Scientist: The target is a DUF3850 domain-containing protein from the Terrabacteria group. Its sequence is: MVTHKIKILPEYFKAVAEGRKTFEIRNNDRNYREGDTVVLQEWDGQYTGFQITKQIGFVTDFEQKPGYVVFGLV

The binder is an antibody Fv, numbered sequentially along each chain. Its starting heavy and light sequences are: VH: QVQLVQSGAEVKKPGASVKVSCKASGYTLTSNGIHWVRQAPGQGLEWMGYINPDTGTAKYNEKFKGKATMTSDTSASTAYMELSSLRSDDTAVYYCARGGDPPDPYFLYWGQGTTVTVSS VL: DIVMTQSPSTLSASVGDRVTITCKASQSIIVNLAWYQQKPGKAPKLLISDASTLQSGVPSRFSGSGSGTEFTLTISSLQPDDFATYFCQQQNGESRTFGQGTKLEIK

Predicted structure:
Amino acid sequence: MVTHKIKILPEYFKAVAEGRKTFEIRNNDRNYREGDTVVLQEWDGQYTGFQITKQIGFVTDFEQKPGYVVFGLV
Amino acid sequence: QVQLVQSGAEVKKPGASVKVSCKASGYTLTSNGIHWVRQAPGQGLEWMGYINPDTGTAKYNEKFKGKATMTSDTSASTAYMELSSLRSDDTAVYYCARGGDPPDPYFLYWGQGTTVTVSS
Amino acid sequence: DIVMTQSPSTLSASVGDRVTITCKASQSIIVNLAWYQQKPGKAPKLLISDASTLQSGVPSRFSGSGSGTEFTLTISSLQPDDFATYFCQQQNGESRTFGQGTKLEIK
């Protein structure tokens, strides 16, 4: 079980916080796996001090650029 | 050493406004957001909102939109919170607070509090 | 908003006692919870972050545990300096909410 701490821009942070955005598309340089924890840290050129913690759901690289994955937020 | 020093106690009548200051030292004001938390007498703590001193952008708890205005003055290393149209239920201690080293979201540094009393 | 409910509201205890304070979230906050101590006329002091991480300078008799919706603050052997009010606080998403507080009094 791994925790990934990653930056997120305010527009997308708001969408995740409101439950409208339930996924992330990321370069898989951190080896995101189903069951891992992700901490989305709001960043607008500096960290705002707001974050959202989610669990990583289904992970797929289907139809993605090489090195990229889509993963669910649960 | 990070310090937040607030302005002194205020006694106001209903309908007035008050501006509370929070002077930062031991770090550069623009490097961290300043949050405001209120505590009514005998009550718990309530987050009111936040100012980003670098951009001047504020975020508010929905309950305080239109009531509170959060600003900052970088040259004075000071954040401000103004409350308008005061009512007796605005009587509280108001704290400014800062998170720990970024990106730590929990309030490690607090001002000493400013008591605002609103009475007719 | 995520409602944080603390129990008990008031706790009477003696020096040397083991005390436990609980905090329940209205929905899962995973581990996004802090504990603060507040003495009369003073600002809150951060004790524990991320449910279980003890802040520097906080005595080791304090500990935090829990995840999801239920969290505990434990003081293993109560000292005179520990009589205060304790608050939990969540920060998840755009919300920051505190529990109503637990007053720890000398018996």

Where does it sit on the target?

Colleague: Mainly on the strands carrying target Gln41, Glu42 and Phe50 to Gln55, and on the loop between them. The heavy chain covers the loop, the light chain follows the strand from Gln51 to Lys54 and reaches a helix, and both meet at Phe50. All structures and binding outcomes here are computed predictions, untested by experiment.

Scientist: Light Asn92, in CDR-L3, rests against target Ile52 and hydrogen-bonds to the Thr53 backbone. What does N92L do?

Colleague: The mutant is predicted to bind more weakly, so the starting design remains the incumbent, our best so far. The model cannot place the mutant reliably, which leaves its contacts unknown. Leucine has no polar group to bond with the backbone, a plausible cost.

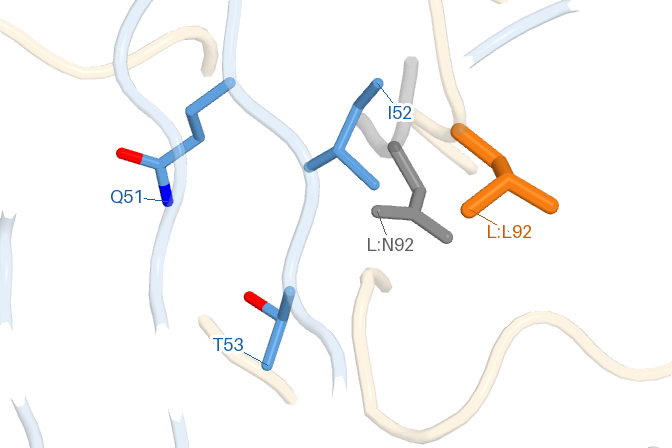
Light N92L is shown by target Gln51, Ile52 and Thr53, with the old side chain gray, the new one orange and target residues blue. In every panel, a dashed line is a polar contact in that particular model; the text goes by what most predictions agree on, which may be fewer bonds.

Scientist: Heavy Asn32, in CDR-H1, only grazes target Gln46. How does N32L fare?

Colleague: Predicted affinity is about the same, and the incumbent stays. Leucine brushes target Tyr47 instead, probably burying too little surface to matter.

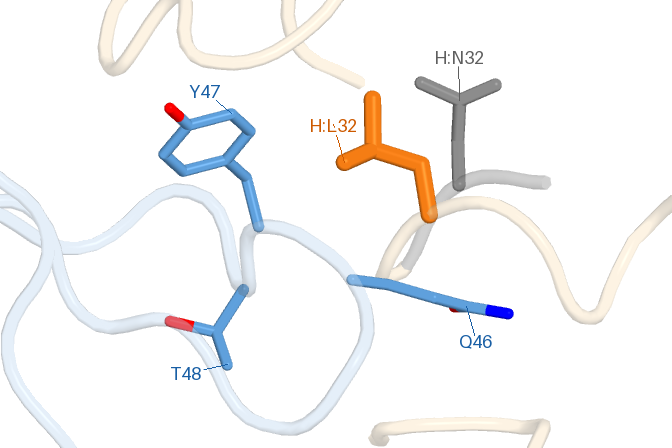
Heavy N32L is shown with target Gln46, Tyr47 and Thr48.

Scientist: Heavy Pro102, in CDR-H3, has a faint contact with target Tyr47. What about P102G?

Colleague: This mutant is predicted to bind more tightly and becomes the incumbent. Glycine has just as little contact, but other residues shift. Heavy Asn32 gains a backbone hydrogen bond to target Gln46, heavy Lys59 meets target Phe50, and light Asn32 bonds to target Gln51, while light Glu94 leaves target Phe13 and Lys14. Removing the rigid proline may let the antibody settle differently.

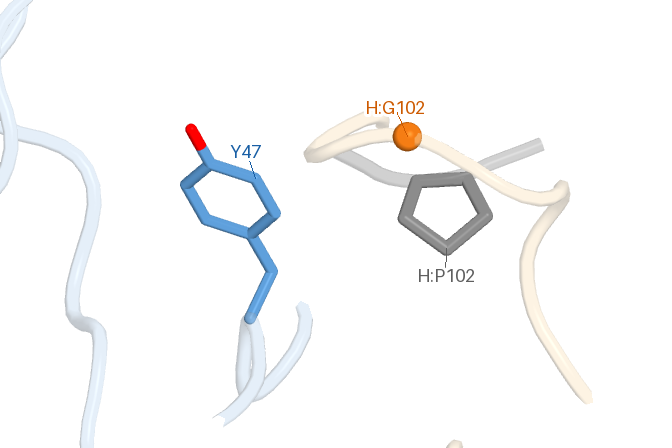
Heavy P102G is shown beside target Tyr47.

Scientist: Light Arg96, in CDR-L3, hydrogen-bonds to the backbone of target Gly49. What happens with R96N?

Colleague: Predicted affinity decreases, so arginine stays. No dependable structure of the complex emerges. Asparagine can donate hydrogen bonds too, but is probably too short to reach that backbone.

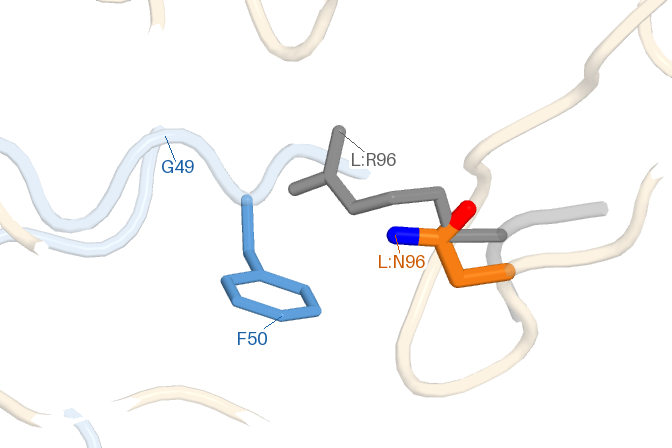
Light R96N appears with target Gly49 and Phe50.

Scientist: In the incumbent, light Ile30 of CDR-L1 lies against target Thr53. And I30F?

Colleague: By the model, it is more likely to bind, and it joins heavy P102G in the incumbent. Phenylalanine contacts both target Thr53 and Lys54. Its broad ring probably covers more of this strand, where threonine's methyl group and lysine's hydrocarbon stem offer nonpolar surface.

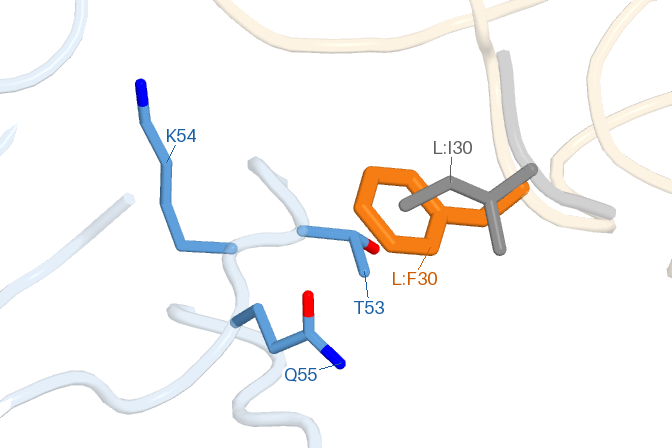
Light I30F appears with target Thr53, Lys54 and Gln55.

Scientist: Heavy Lys59, in CDR-H2, forms a salt bridge with target Glu42 and leans on Phe50. What does K59V give?

Colleague: A large decrease in predicted affinity, so lysine is kept. The mutant's placement is uncertain, but a short, neutral valine cannot pair with the glutamate, which likely explains much of the loss.

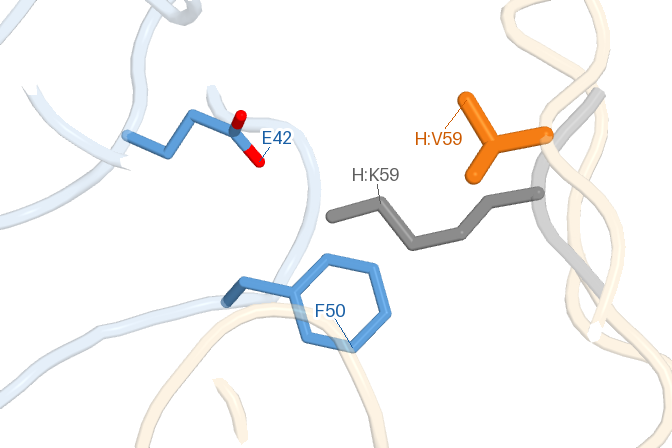
Heavy K59V is drawn with target Glu42 and Phe50.

Scientist: Heavy Tyr50, also in CDR-H2, sits against target Thr48 and Phe50. How does Y50T compare?

Colleague: It is predicted to bind more weakly and is set aside. Threonine keeps target Phe50 but loses Thr48. Heavy Asn52 also loses its bond to target Gln46, and light Phe30 its contact with target Lys54. The large ring may both fill space and help seat the antibody.

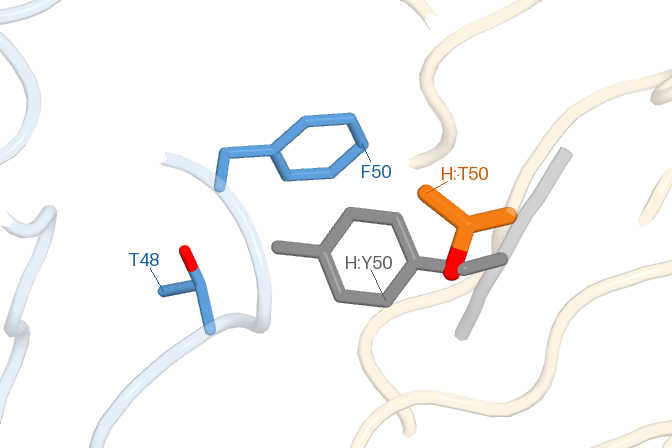
Heavy Y50T is drawn with target Thr48 and Phe50.

Scientist: Heavy Asn52, in CDR-H2, hydrogen-bonds to target Asp44 in the starting design and to Gln46 in the incumbent. What about N52K?

Colleague: The model makes it less likely to bind, so asparagine stays. Lysine lies against target Thr48 without the Gln46 bond. Heavy Thr30 and Asn32 lose their backbone bonds to target Gln46, and light Asn32 its bond to target Gln51. Other residues gain contacts with target Thr48 and Thr53, apparently without compensating. The longer side chain may disturb the fit around the target loop.

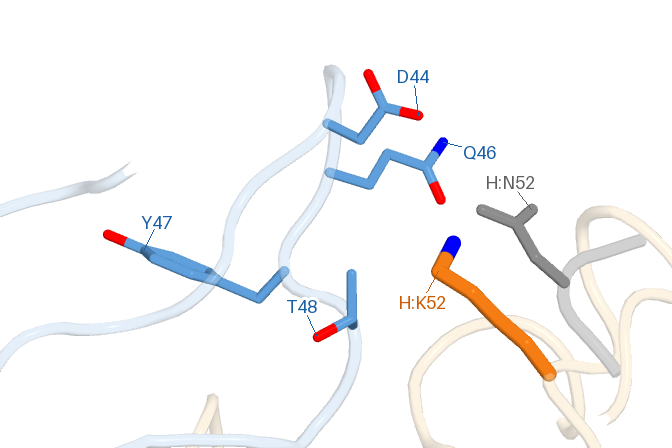
Heavy N52K is shown among target Asp44, Gln46, Tyr47 and Thr48.

Scientist: Light Asn92 still bonds to the backbone of target Thr53. What if the mutation is N92H?

Colleague: Predicted affinity decreases, and the incumbent stands. Histidine touches target Ile52 and Thr53 but makes no backbone bond. Together with the leucine result, this suggests that surface contact is a poor substitute for that bond.

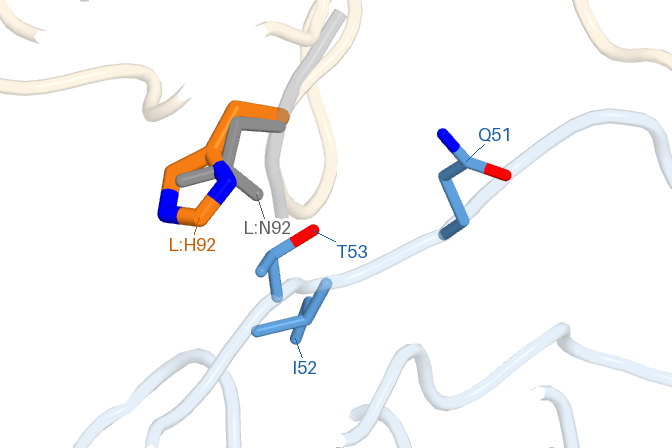
Light N92H appears beside target Gln51, Ile52 and Thr53.

Scientist: Back at heavy Asn52, with its bond to target Gln46, how does N52Q do?

Colleague: It is predicted to bind far more weakly and is dropped. Glutamine still bonds to target Gln46, and contacts appear elsewhere with target Gln46, Thr48 and Thr53. However, heavy Asn32 loses its backbone bond to target Gln46, and light Asn32 its bonds to target Gln51 and Thr53. As with lysine, extra length may shift the interface, though the contacts do not fully explain so large a loss.

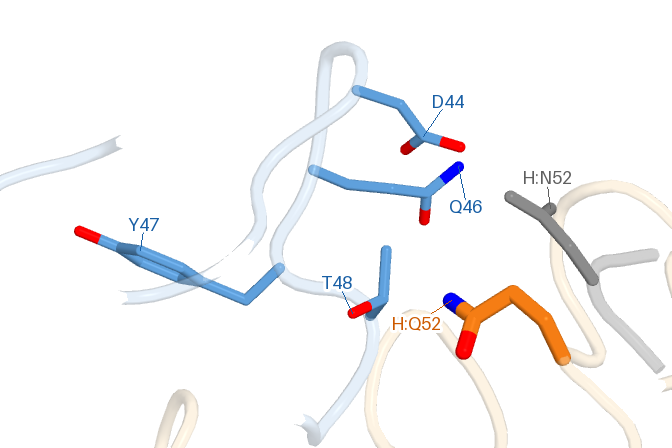
Heavy N52Q appears with target Asp44, Gln46, Tyr47 and Thr48.

Scientist: Heavy Ser31, in CDR-H1, just reaches target Gln46. What does S31T do?

Colleague: Predicted binding is essentially unchanged, and serine stays. Threonine's contact is equally marginal, so its extra methyl group probably has little to meet.

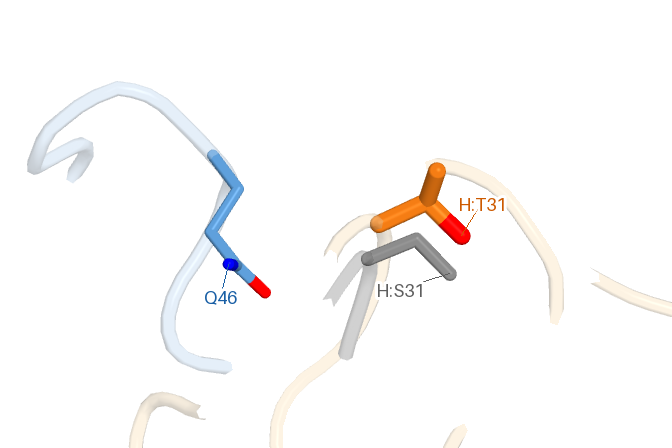
Heavy S31T is drawn beside target Gln46.

Scientist: Heavy Pro103, in CDR-H3, nestles against target Gln41 and Tyr47. And P103R?

Colleague: That mutant is less likely to bind, by the model, so proline remains. Arginine touches the same residues, leaving the result unexplained by contacts. Exchanging a compact ring for a flexible, charged chain may carry its own cost.

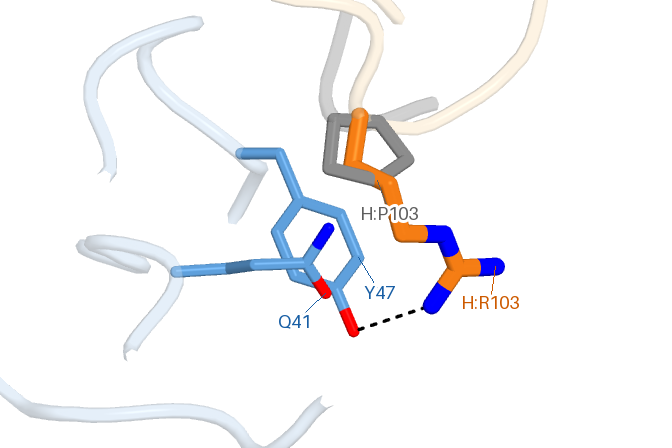
Heavy P103R is shown with target Gln41 and Tyr47.

Scientist: Heavy Gly33, in CDR-H1, skims target Gln46. What comes of G33P?

Colleague: Predicted affinity stays about level, so it is not carried forward. Proline contacts target Gln46, Tyr47 and Thr48, and gains elsewhere include a salt bridge from light Glu94 to target Lys14. But heavy Asn32 and light Asn32 lose their bonds to target Gln46 and Gln51, respectively, and heavy Lys59 leaves target Phe50. The gains and losses may cancel.

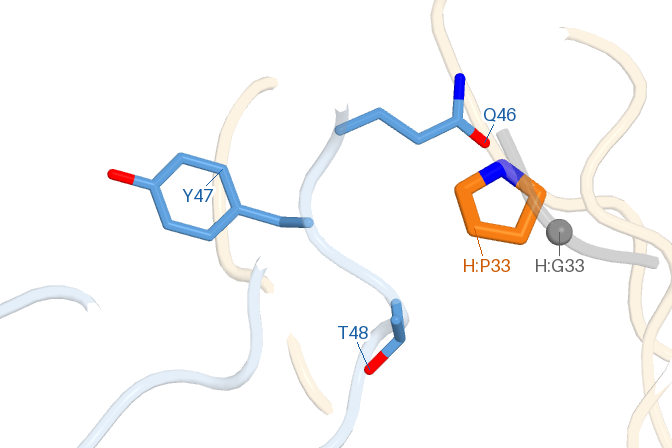
Heavy G33P appears with target Gln46, Tyr47 and Thr48.

Scientist: What about K59I, at the heavy lysine that pairs with target Glu42 and touches Phe50?

Colleague: Predicted affinity decreases sharply, and the incumbent holds. The model finds no trustworthy arrangement for this complex. Isoleucine, like valine, is hydrophobic, branched and uncharged, so both results point to a need for lysine's charge and reach.

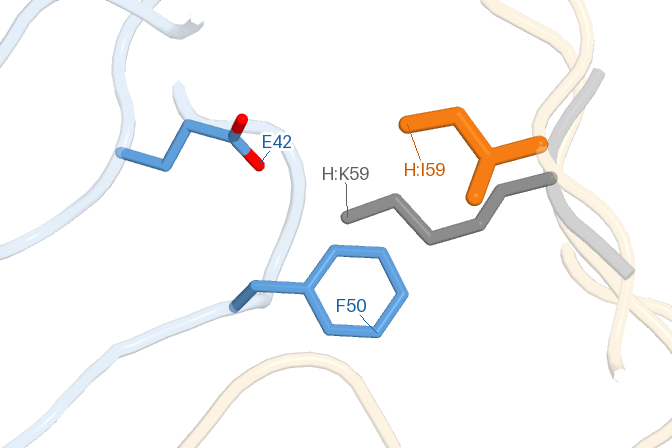
Heavy K59I is shown beside target Glu42 and Phe50.

Scientist: Heavy Ser31 has that glancing contact with target Gln46. How does S31K fare?

Colleague: By the model, it is about as likely to bind as the incumbent, which stays. Lysine also only grazes target Gln46. With threonine tolerated too, this position seems to lie at the rim of the interface.

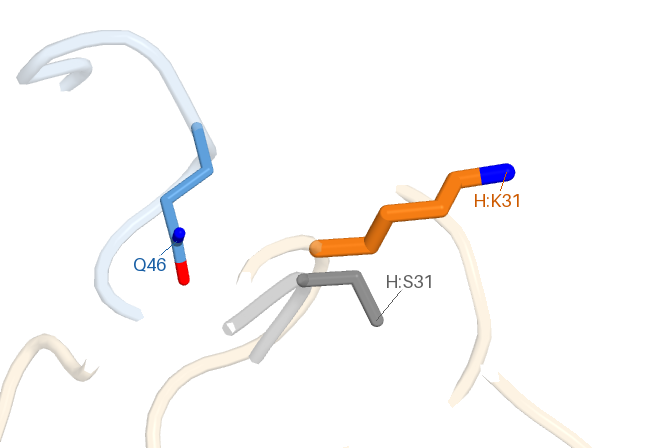
Heavy S31K is drawn with target Gln46.

Scientist: Light Gln91, in CDR-L3, presses against target Phe50 and hydrogen-bonds to the Gln51 backbone. What does Q91A do?

Colleague: It is predicted to bind far more tightly and becomes the incumbent. Alanine makes only slight contact with target Gln51, while light Arg96 now lies against target Phe50. Heavy Asn32 and Asn52 lose their bonds to target Gln46. A smaller side chain may relieve crowding around Phe50, but the contacts alone do not account for so large a gain.

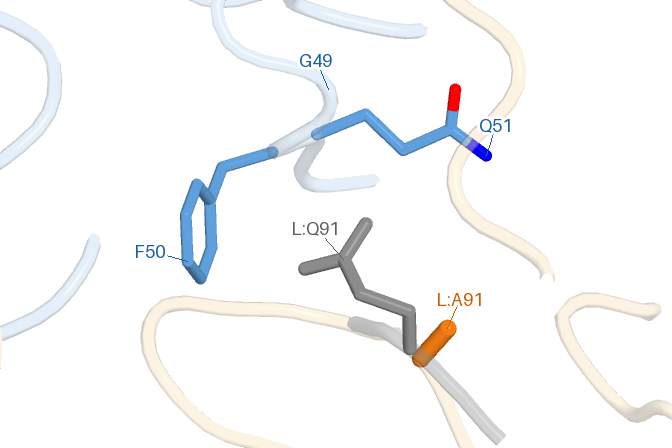
Light Q91A appears with target Gly49, Phe50 and Gln51.

Scientist: Which design is best overall?

Colleague: The one combining heavy P102G with light I30F/Q91A. It is predicted to bind far more tightly than the start, and its interface is modelled with confidence. Its sequences are: VH: QVQLVQSGAEVKKPGASVKVSCKASGYTLTSNGIHWVRQAPGQGLEWMGYINPDTGTAKYNEKFKGKATMTSDTSASTAYMELSSLRSDDTAVYYCARGGDGPDPYFLYWGQGTTVTVSS VL: DIVMTQSPSTLSASVGDRVTITCKASQSIFVNLAWYQQKPGKAPKLLISDASTLQSGVPSRFSGSGSGTEFTLTISSLQPDDFATYFCQQANGESRTFGQGTKLEIK

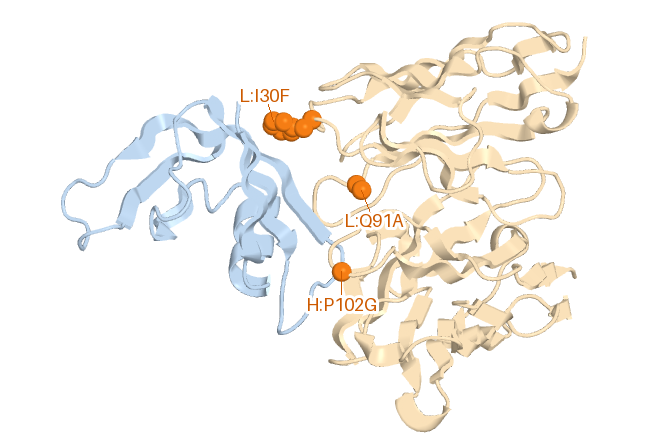
The whole final complex shows the target in pale blue, the binder in pale orange and the side chains that differ from the start as orange spheres.

Scientist: So what does this target want from a binder?

Colleague: The predictions favor enclosing target Phe50, here with heavy His35, Trp47, Tyr50 and Lys59 and light Arg96, although His35 and Trp47 are never varied. They favor a long, positive side chain at heavy 59 for target Glu42, an aromatic ring at heavy 50, a short amide at heavy 52 and proline at heavy 103. Hydrogen bonds to the target backbone also feature, from light Asn92 to Thr53, light Gly93 to Gln51 and light Arg96 to Gly49.

Around that core, the model prefers a small residue at light 91, an aromatic one at light 30 over target Thr53 and Lys54, and glycine at heavy 102. The mutations tried at heavy 31 to 33 make little difference. The predictions argue against branched hydrophobic residues at heavy 59, longer side chains at heavy 52, arginine at heavy 103, shortening heavy 50 or light 96, and trading the backbone bond at light 92 for bulk.